# An antibody Fv against a Paraburkholderia glutaredoxin family protein

The target, a glutaredoxin family protein from Paraburkholderia: MQTRTKPPRLVLYGRAWCHLCDDMHAALAPLAAAAGAQIEVIDVDSDPAFQALYDELVPVLLGDGVELCHYHLDEARVRAALGLGV

The starting Fv, numbered sequentially along each chain: VH: QVQLVQSGAEVKKPGASVKVSCRASGYTFTDHRLHWVRQAPGQGLEWMGWSFAKVGMTNYTQKFQGRVTLTTDTSINTAYMELSRLRPDDTAVYYCARSFRDPGRPPRLDPWGQGTLVTVSS VL: QSVLTQPPSASGSPGQSVTISCTGTSNGLGGYNYVSWYQHHPGKAPKLMIYEDSKRPSGVPDRFSGSKSGNTASLTVSGLQAEDEADYYCNSILDPLTRVFGGGTKLTVL

Predicted starting complex, target first:
Amino acid sequence: MQTRTKPPRLVLYGRAWCHLCDDMHAALAPLAAAAGAQIEVIDVDSDPAFQALYDELVPVLLGDGVELCHYHLDEARVRAALGLGV
Amino acid sequence: QVQLVQSGAEVKKPGASVKVSCRASGYTFTDHRLHWVRQAPGQGLEWMGWSFAKVGMTNYTQKFQGRVTLTTDTSINTAYMELSRLRPDDTAVYYCARSFRDPGRPPRLDPWGQGTLVTVSS
Amino acid sequence: QSVLTQPPSASGSPGQSVTISCTGTSNGLGGYNYVSWYQHHPGKAPKLMIYEDSKRPSGVPDRFSGSKSGNTASLTVSGLQAEDEADYYCNSILDPLTRVFGGGTKLTVL
Repeated sequence: MQTRTKPPRLVLYGRAWCHLCDDMHAALAPLAAAAGAQIEVIDVDSDPAFQALYDELVPVLLGDGVELCHYHLDEARVRAALGLGV
Repeated sequence: QVQLVQSGAEVKKPGASVKVSCRASGYTFTDHRLHWVRQAPGQGLEWMGWSFAKVGMTNYTQKFQGRVTLTTDTSINTAYMELSRLRPDDTAVYYCARSFRDPGRPPRLDPWGQGTLVTVSS
Repeated sequence: QSVLTQPPSASGSPGQSVTISCTGTSNGLGGYNYVSWYQHHPGKAPKLMIYEDSKRPSGVPDRFSGSKSGNTASLTVSGLQAEDEADYYCNSILDPLTRVFGGGTKLTVL
């Protein structure tokens, strides 16, 4: 079992009225809570730079700046990033 | 009626440049990326890149780095693809296509322009 | 080469069903990437046949269907007709900035 001294920064890019975004956030929340990690939610429509990168891929989840998954939560990859067991 | 109408066929010599236009109508031009895709004779569809007028940004494959310029003119809802230093193997039909998505869903390419044949020969 | 692999050809007789596959490299289609399928008759614009793995745009006959299981997407054409003879391409978004087409499958109606 590996432990982390500090959970990665979780950034979820999403937008309003987005079922996939709501679904990913709901699936992520218990995993983040288990690891003591905070979820930063960013509205892609708040900044043209976010739109240029993520407009067509929301929701996008990053851990420490690296994409973990998009559209749907990849639980195995997120658990690995958070130092949680399988 | 959503449409993409492209400029007419071109014949060019090696070393020249070509600029293909794609005029959009029937939708908010700046809300959607516009993609460029080509097909050389006997080959499959090859994605070249996109422009996104809302944010003034473009992206393209490394294969065309230094030779392709994608621009837009929002006053006339038109996108342009310019390919420089043409070679005979740039002979292809060039298409534009709109990237469209329903809210919160992944995109698709719909509609496509009618295509522009660019022939590069001596 | 393309990161989406399709067979170069497929064939069937009128009335039969034909399935065209599209397989991602490194599990690229598995789980969370959506596939679209395009029909291309030479001399015409490509036409969207299937999006989001299995959805059909208005005006596309229901004999065209799509599915995805694991890292492989499939386009099935049932009740094959002469007009279905065309090239078929899969397409997906595999990263935020690029798009990729499969190599294409020439469907011949015998």

All structures and outcomes here were computed, and none was confirmed by experiment.

## Around the target's R15 and D74

The first candidate, heavy R101→K, was modelled as a binder of about the same strength. In CDR-H3, arginine had formed a salt bridge with the target's D55, hydrogen-bonded to its backbone and lain against the like-charged R15. Lysine lost the hydrogen bond but kept the bridge, suggesting that either cation served. Arginine stayed.

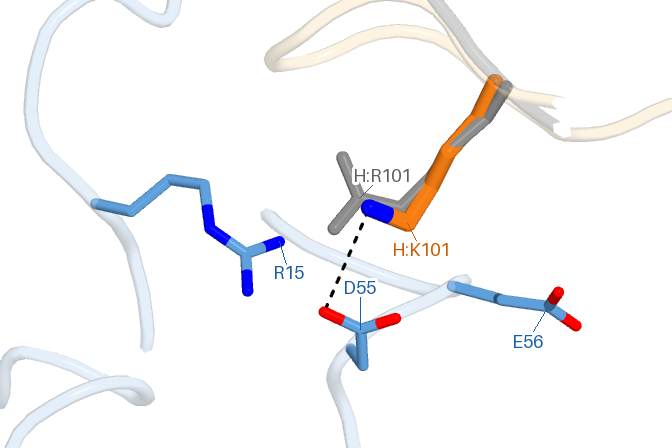
Heavy R101→K beside the target's R15, D55 and E56, with the old side chain gray, the new one orange and target residues blue. Throughout, dashed lines are the polar contacts of just the one model drawn; the description keeps to bonds found in a majority of the models.

Predicted affinity after light Y32→R was essentially unchanged. This CDR-L1 tyrosine had hydrogen-bonded to the target's D74, and arginine formed a salt bridge there instead. One polar partner apparently substituted for another, and the mutation was set aside.

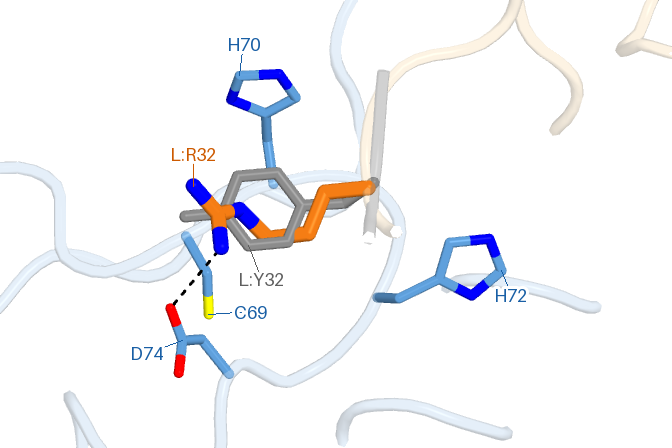
Light Y32→R with the target's C69, H70, H72 and D74.

Introducing heavy P103→M was expected to give the target a much tighter partner. Proline in CDR-H3 had only grazed the target's W17, whereas methionine lay against both R15 and W17. The gain could have come from this added contact or from releasing proline's constraint on the backbone. This candidate became the working design.

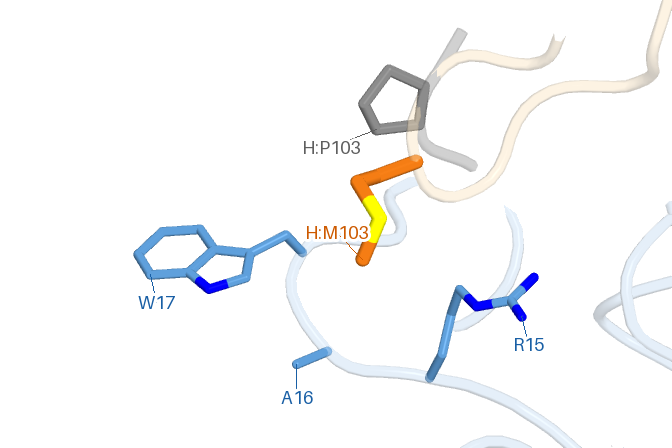
Heavy P103→M with the target's R15, A16 and W17.

## The flanks at the target's A52 and H72

Heavy H32→N + heavy M57→K seemed to help binding in the model. Heavy position 32, in CDR-H1, made no lasting target contact with either residue, and lysine in CDR-H2 rested against the target's A52 as methionine had. Elsewhere, light P96 reached the target's Y54 and heavy M103 left its R15. These shifts offered no clear explanation, and neither mutation could be credited alone. Both were carried forward.

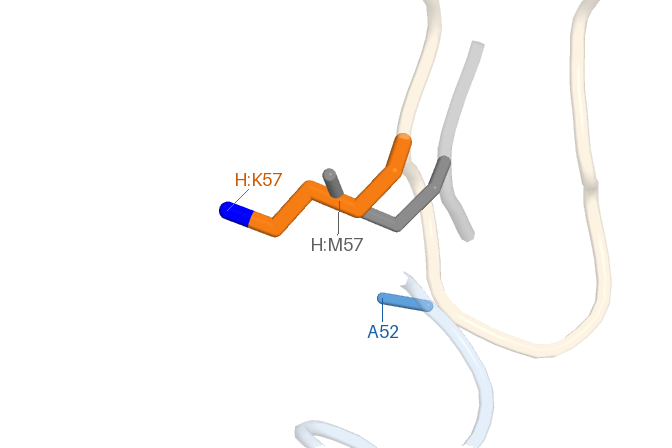
Heavy M57→K beside the target's A52.

According to the prediction, light Y32→R, tried again on the new working design, made it better at holding the target. Tyrosine had contacted the target's H72 and D74, while arginine now merely brushed the stretch from C69 to H72, without a salt bridge. The contacts did not explain the gain, but a previously neutral mutation had evidently depended on its background. It was kept.

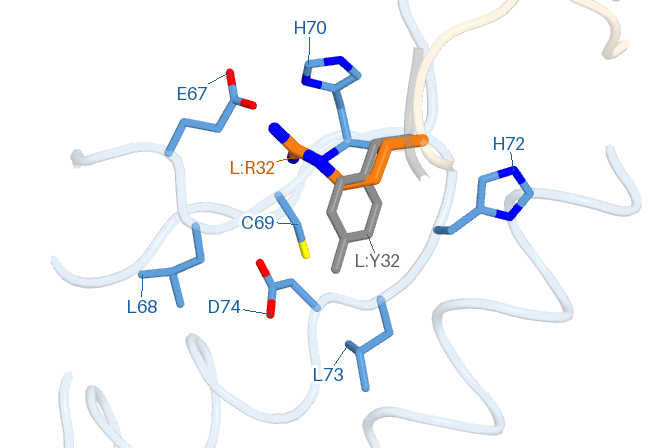
Light Y32→R along the target's E67 to D74.

## CDR-L3 and the tip of CDR-H3

With light D95→L, the predicted grip was far weaker. This CDR-L3 aspartate had scarcely reached the target's L57, and the leucine variant could not be placed reliably on the target. Aspartate may have supported the loop's shape, as it often does in turns, and it was retained.

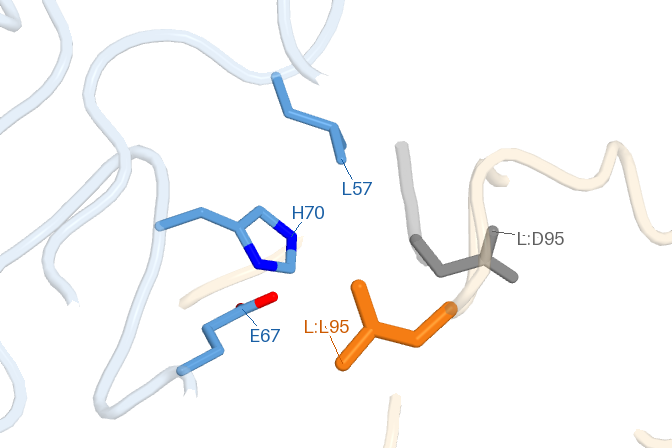
Light D95→L near the target's L57, E67 and H70.

The heavy M103→G variant was modelled as no different in binding strength. Glycine gave up the contact with the target's W17, while heavy P106 gained one with its L20. Since both methionine and glycine served, the earlier gain may have owed more to removing proline than to covering tryptophan. The working design kept methionine.

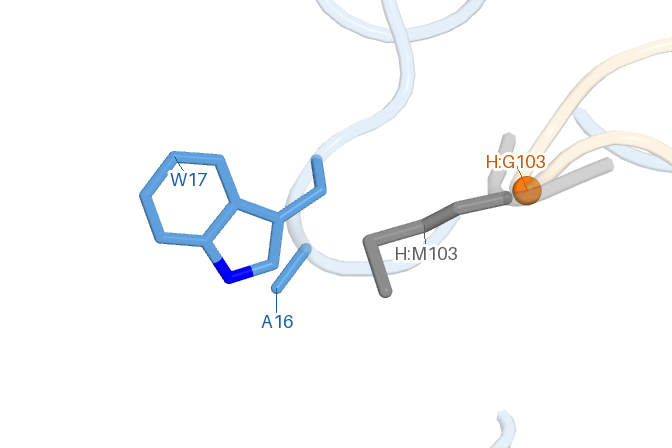
Heavy M103→G with the target's A16 and W17.

Computed affinity after light I93→L stayed about level. Isoleucine in CDR-L3 had leaned on the target's L57, and leucine turned to its H70 and Y71. Light R32 and Y34 gained contact with the target's H72, perhaps offsetting the lost bonds from heavy H35 and light R99 to its E56. The mutation was not adopted.

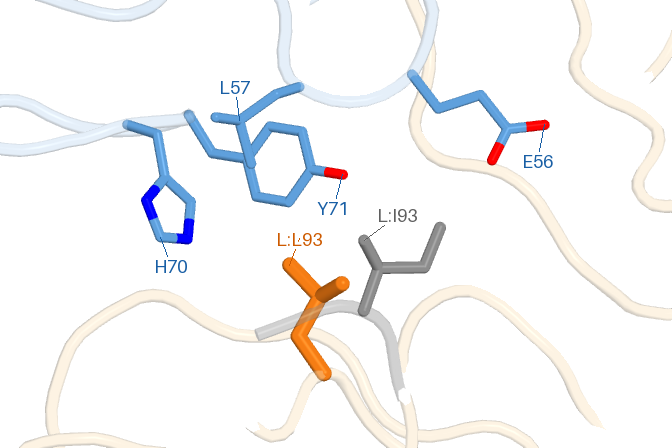
Light I93→L among the target's E56, L57, H70 and Y71.

Light R32→Y + light I93→R was predicted to make a much looser partner. The restored tyrosine lay along the target's H72 to D74, and the new arginine met its L57. The same bonds to E56 disappeared as in the neutral leucine candidate, so their loss alone was a poor explanation. Undoing a helpful mutation and placing a charge against leucine could both have contributed. The pair was rejected.

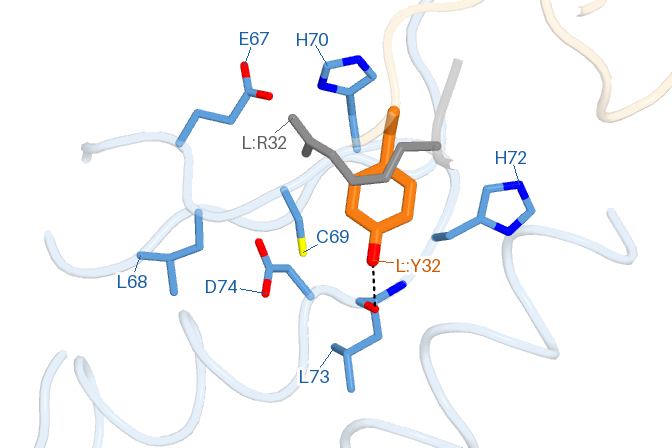
Light R32→Y along the target's E67 to D74.

## The heavy loops and the target's E56 and L20

Heavy D31→S seemed not to matter for modelled binding. Neither residue at this CDR-H1 position held a steady contact with the target, which probably accounted for the tolerance. The working design was unchanged.

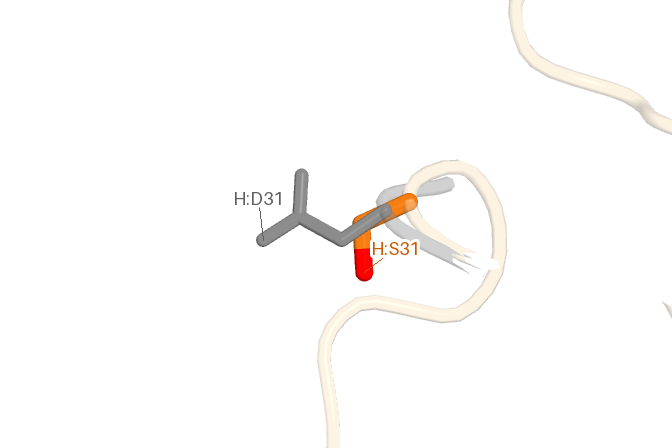
Heavy D31→S, with no target residue close enough to be drawn.

According to the prediction, heavy S99→N left the binder far worse at holding the target. Serine at the base of CDR-H3 had hydrogen-bonded to the target's E56, and the variant had no dependable bound arrangement. Asparagine can also donate hydrogen bonds, so its greater size or different geometry was the likely problem. Serine stayed.

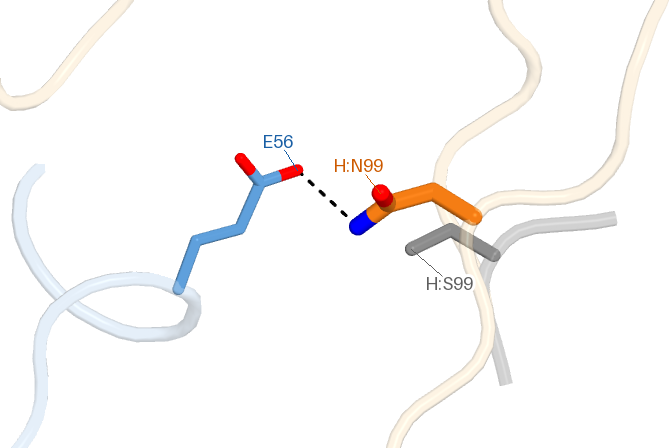
Heavy S99→N beside the target's E56.

With light Y34→R, the modelled binder appeared to hold much less tightly. The CDR-L1 tyrosine had pressed against the target's L20 and Y71 and hydrogen-bonded to its H72. Arginine kept the hydrogen bond but lost the packing, suggesting that the aromatic ring mattered most. The candidate was discarded.

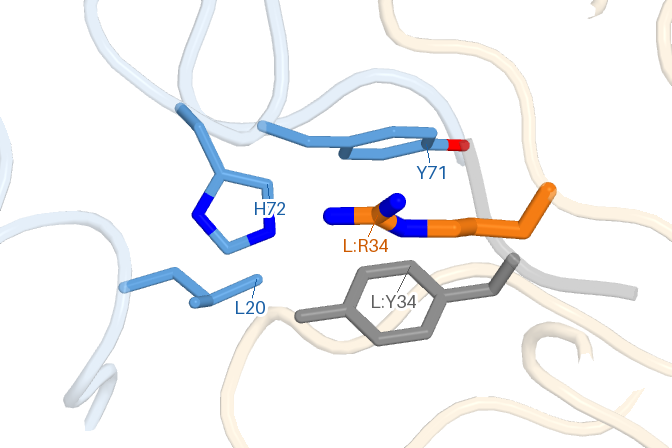
Light Y34→R with the target's L20, Y71 and H72.

The heavy G104→Y + heavy R105→S variant was modelled as a weaker binder. Glycine had skimmed the target's R15, W17 and C18, whereas tyrosine settled against its H19. Serine hardly reached the target's L20, which arginine had covered, and heavy R101 traded its salt bridge with D55 for contact with V58. Added bulk and lost reach may both have disturbed CDR-H3, and neither mutation was kept.

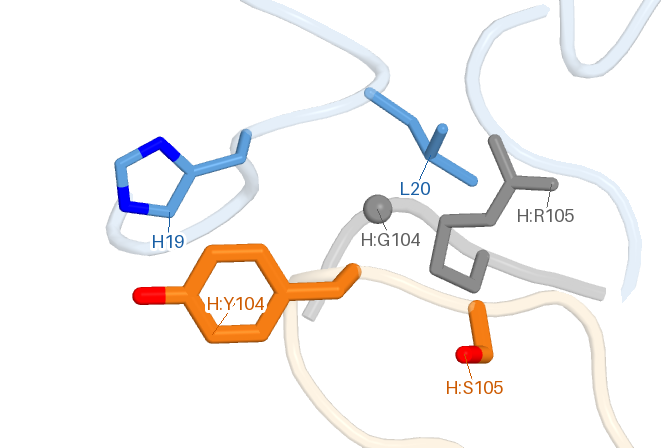
Heavy G104→Y + heavy R105→S near the target's H19 and L20, with the old binder laid onto the new pose.

## The light loops and CDR-H2

Predicted affinity after light G31→I + light L97→S fell sharply. Glycine in CDR-L1 had just brushed the target's H72, and leucine in CDR-L3 had nestled against its L53. The variant's position on the target was too uncertain to interpret. Crowding at the glycine site or loss of the hydrophobic contact could have been responsible, and both original residues remained.

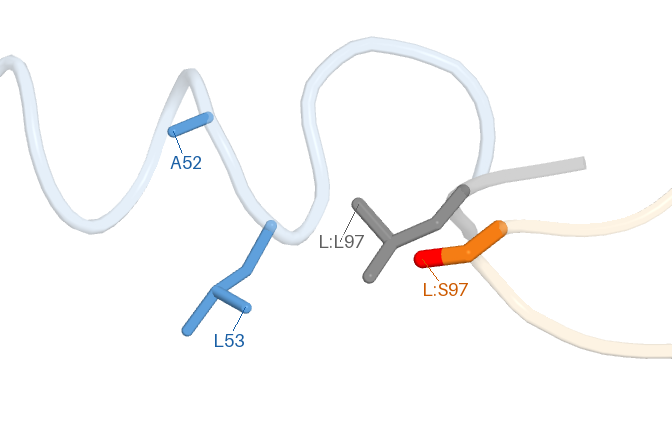
Light L97→S beside the target's A52 and L53.

Introducing light R32→I was expected to give a far looser partner. Isoleucine lost even arginine's glancing contacts, and neighbouring light N33 lost its hydrogen bond to the target's H70 while meeting Y71. Unlike tyrosine or arginine, the branched, nonpolar side chain may have unsettled CDR-L1. Arginine was retained.

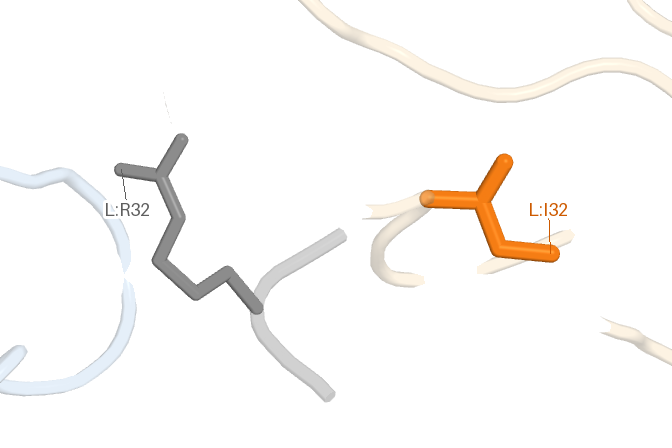
Light R32→I, with the old binder laid onto the new pose and no target residue close enough to be drawn.

Light N33→D + light L97→F seemed to hurt modelled binding badly. Aspartate preserved the hydrogen bond to the target's H70 and phenylalanine still met its L53, although heavy H35 lost its bond to E56. Such similar contacts did not explain so large a drop. Either the new charge or the larger ring might have been at fault, and the pair was dropped.

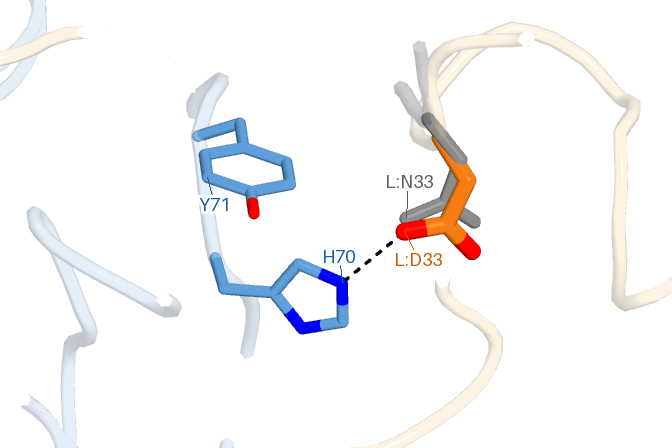
Light N33→D with the target's H70 and Y71.

According to the prediction, heavy F52→E made the binder much worse at holding the target. The CDR-H2 ring had lain against the target's Q51 and D55, and the variant yielded no trustworthy complex. Glutamate probably sacrificed that packing while bringing a negative charge close to an aspartate. Phenylalanine stayed.

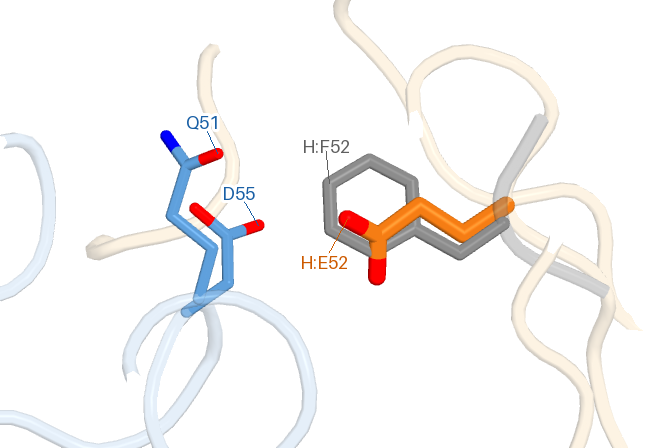
Heavy F52→E beside the target's Q51 and D55, with the variant laid onto the earlier design's pose.

## What the target wants from a binder

The best design carried heavy H32→N + heavy M57→K + heavy P103→M + light Y32→R. It was predicted to bind far better than the starting Fv, with moderate confidence in the modelled interface.

Its sequence was: VH: QVQLVQSGAEVKKPGASVKVSCRASGYTFTDNRLHWVRQAPGQGLEWMGWSFAKVGKTNYTQKFQGRVTLTTDTSINTAYMELSRLRPDDTAVYYCARSFRDMGRPPRLDPWGQGTLVTVSS VL: QSVLTQPPSASGSPGQSVTISCTGTSNGLGGRNYVSWYQHHPGKAPKLMIYEDSKRPSGVPDRFSGSKSGNTASLTVSGLQAEDEADYYCNSILDPLTRVFGGGTKLTVL

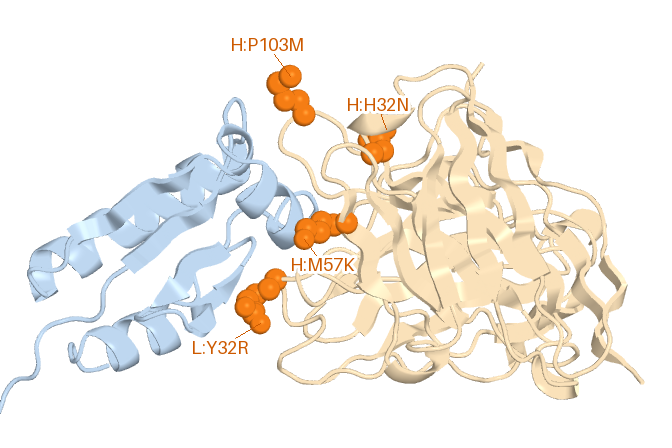
The final complex, with the target pale blue, the binder pale orange and side chains that differ from the start as orange spheres.

The predictions favored cations and hydrogen-bond donors facing the target's acidic D55 and E56. Arginine or lysine at heavy 101 served D55, while heavy R33, heavy H35, light R99 and a small serine at heavy 99 surrounded E56. Aromatic rings were preferred at heavy 52, against the target's Q51 and D55, and at light 34, against its L20 and Y71. Isoleucine or leucine suited light 93, and arginine was preferred at light 32 once the heavy mutations were present. Heavy 103 accepted methionine or glycine, apparently needing freedom from proline more than bulk.

The predictions argued against charged replacements for either ring, asparagine at heavy 99, isoleucine at light 32 and leucine at light 95. They also favored leaving light G31, N33 and L97 and heavy G104 and R105 alone, although these were changed only in pairs and their individual importance remained uncertain.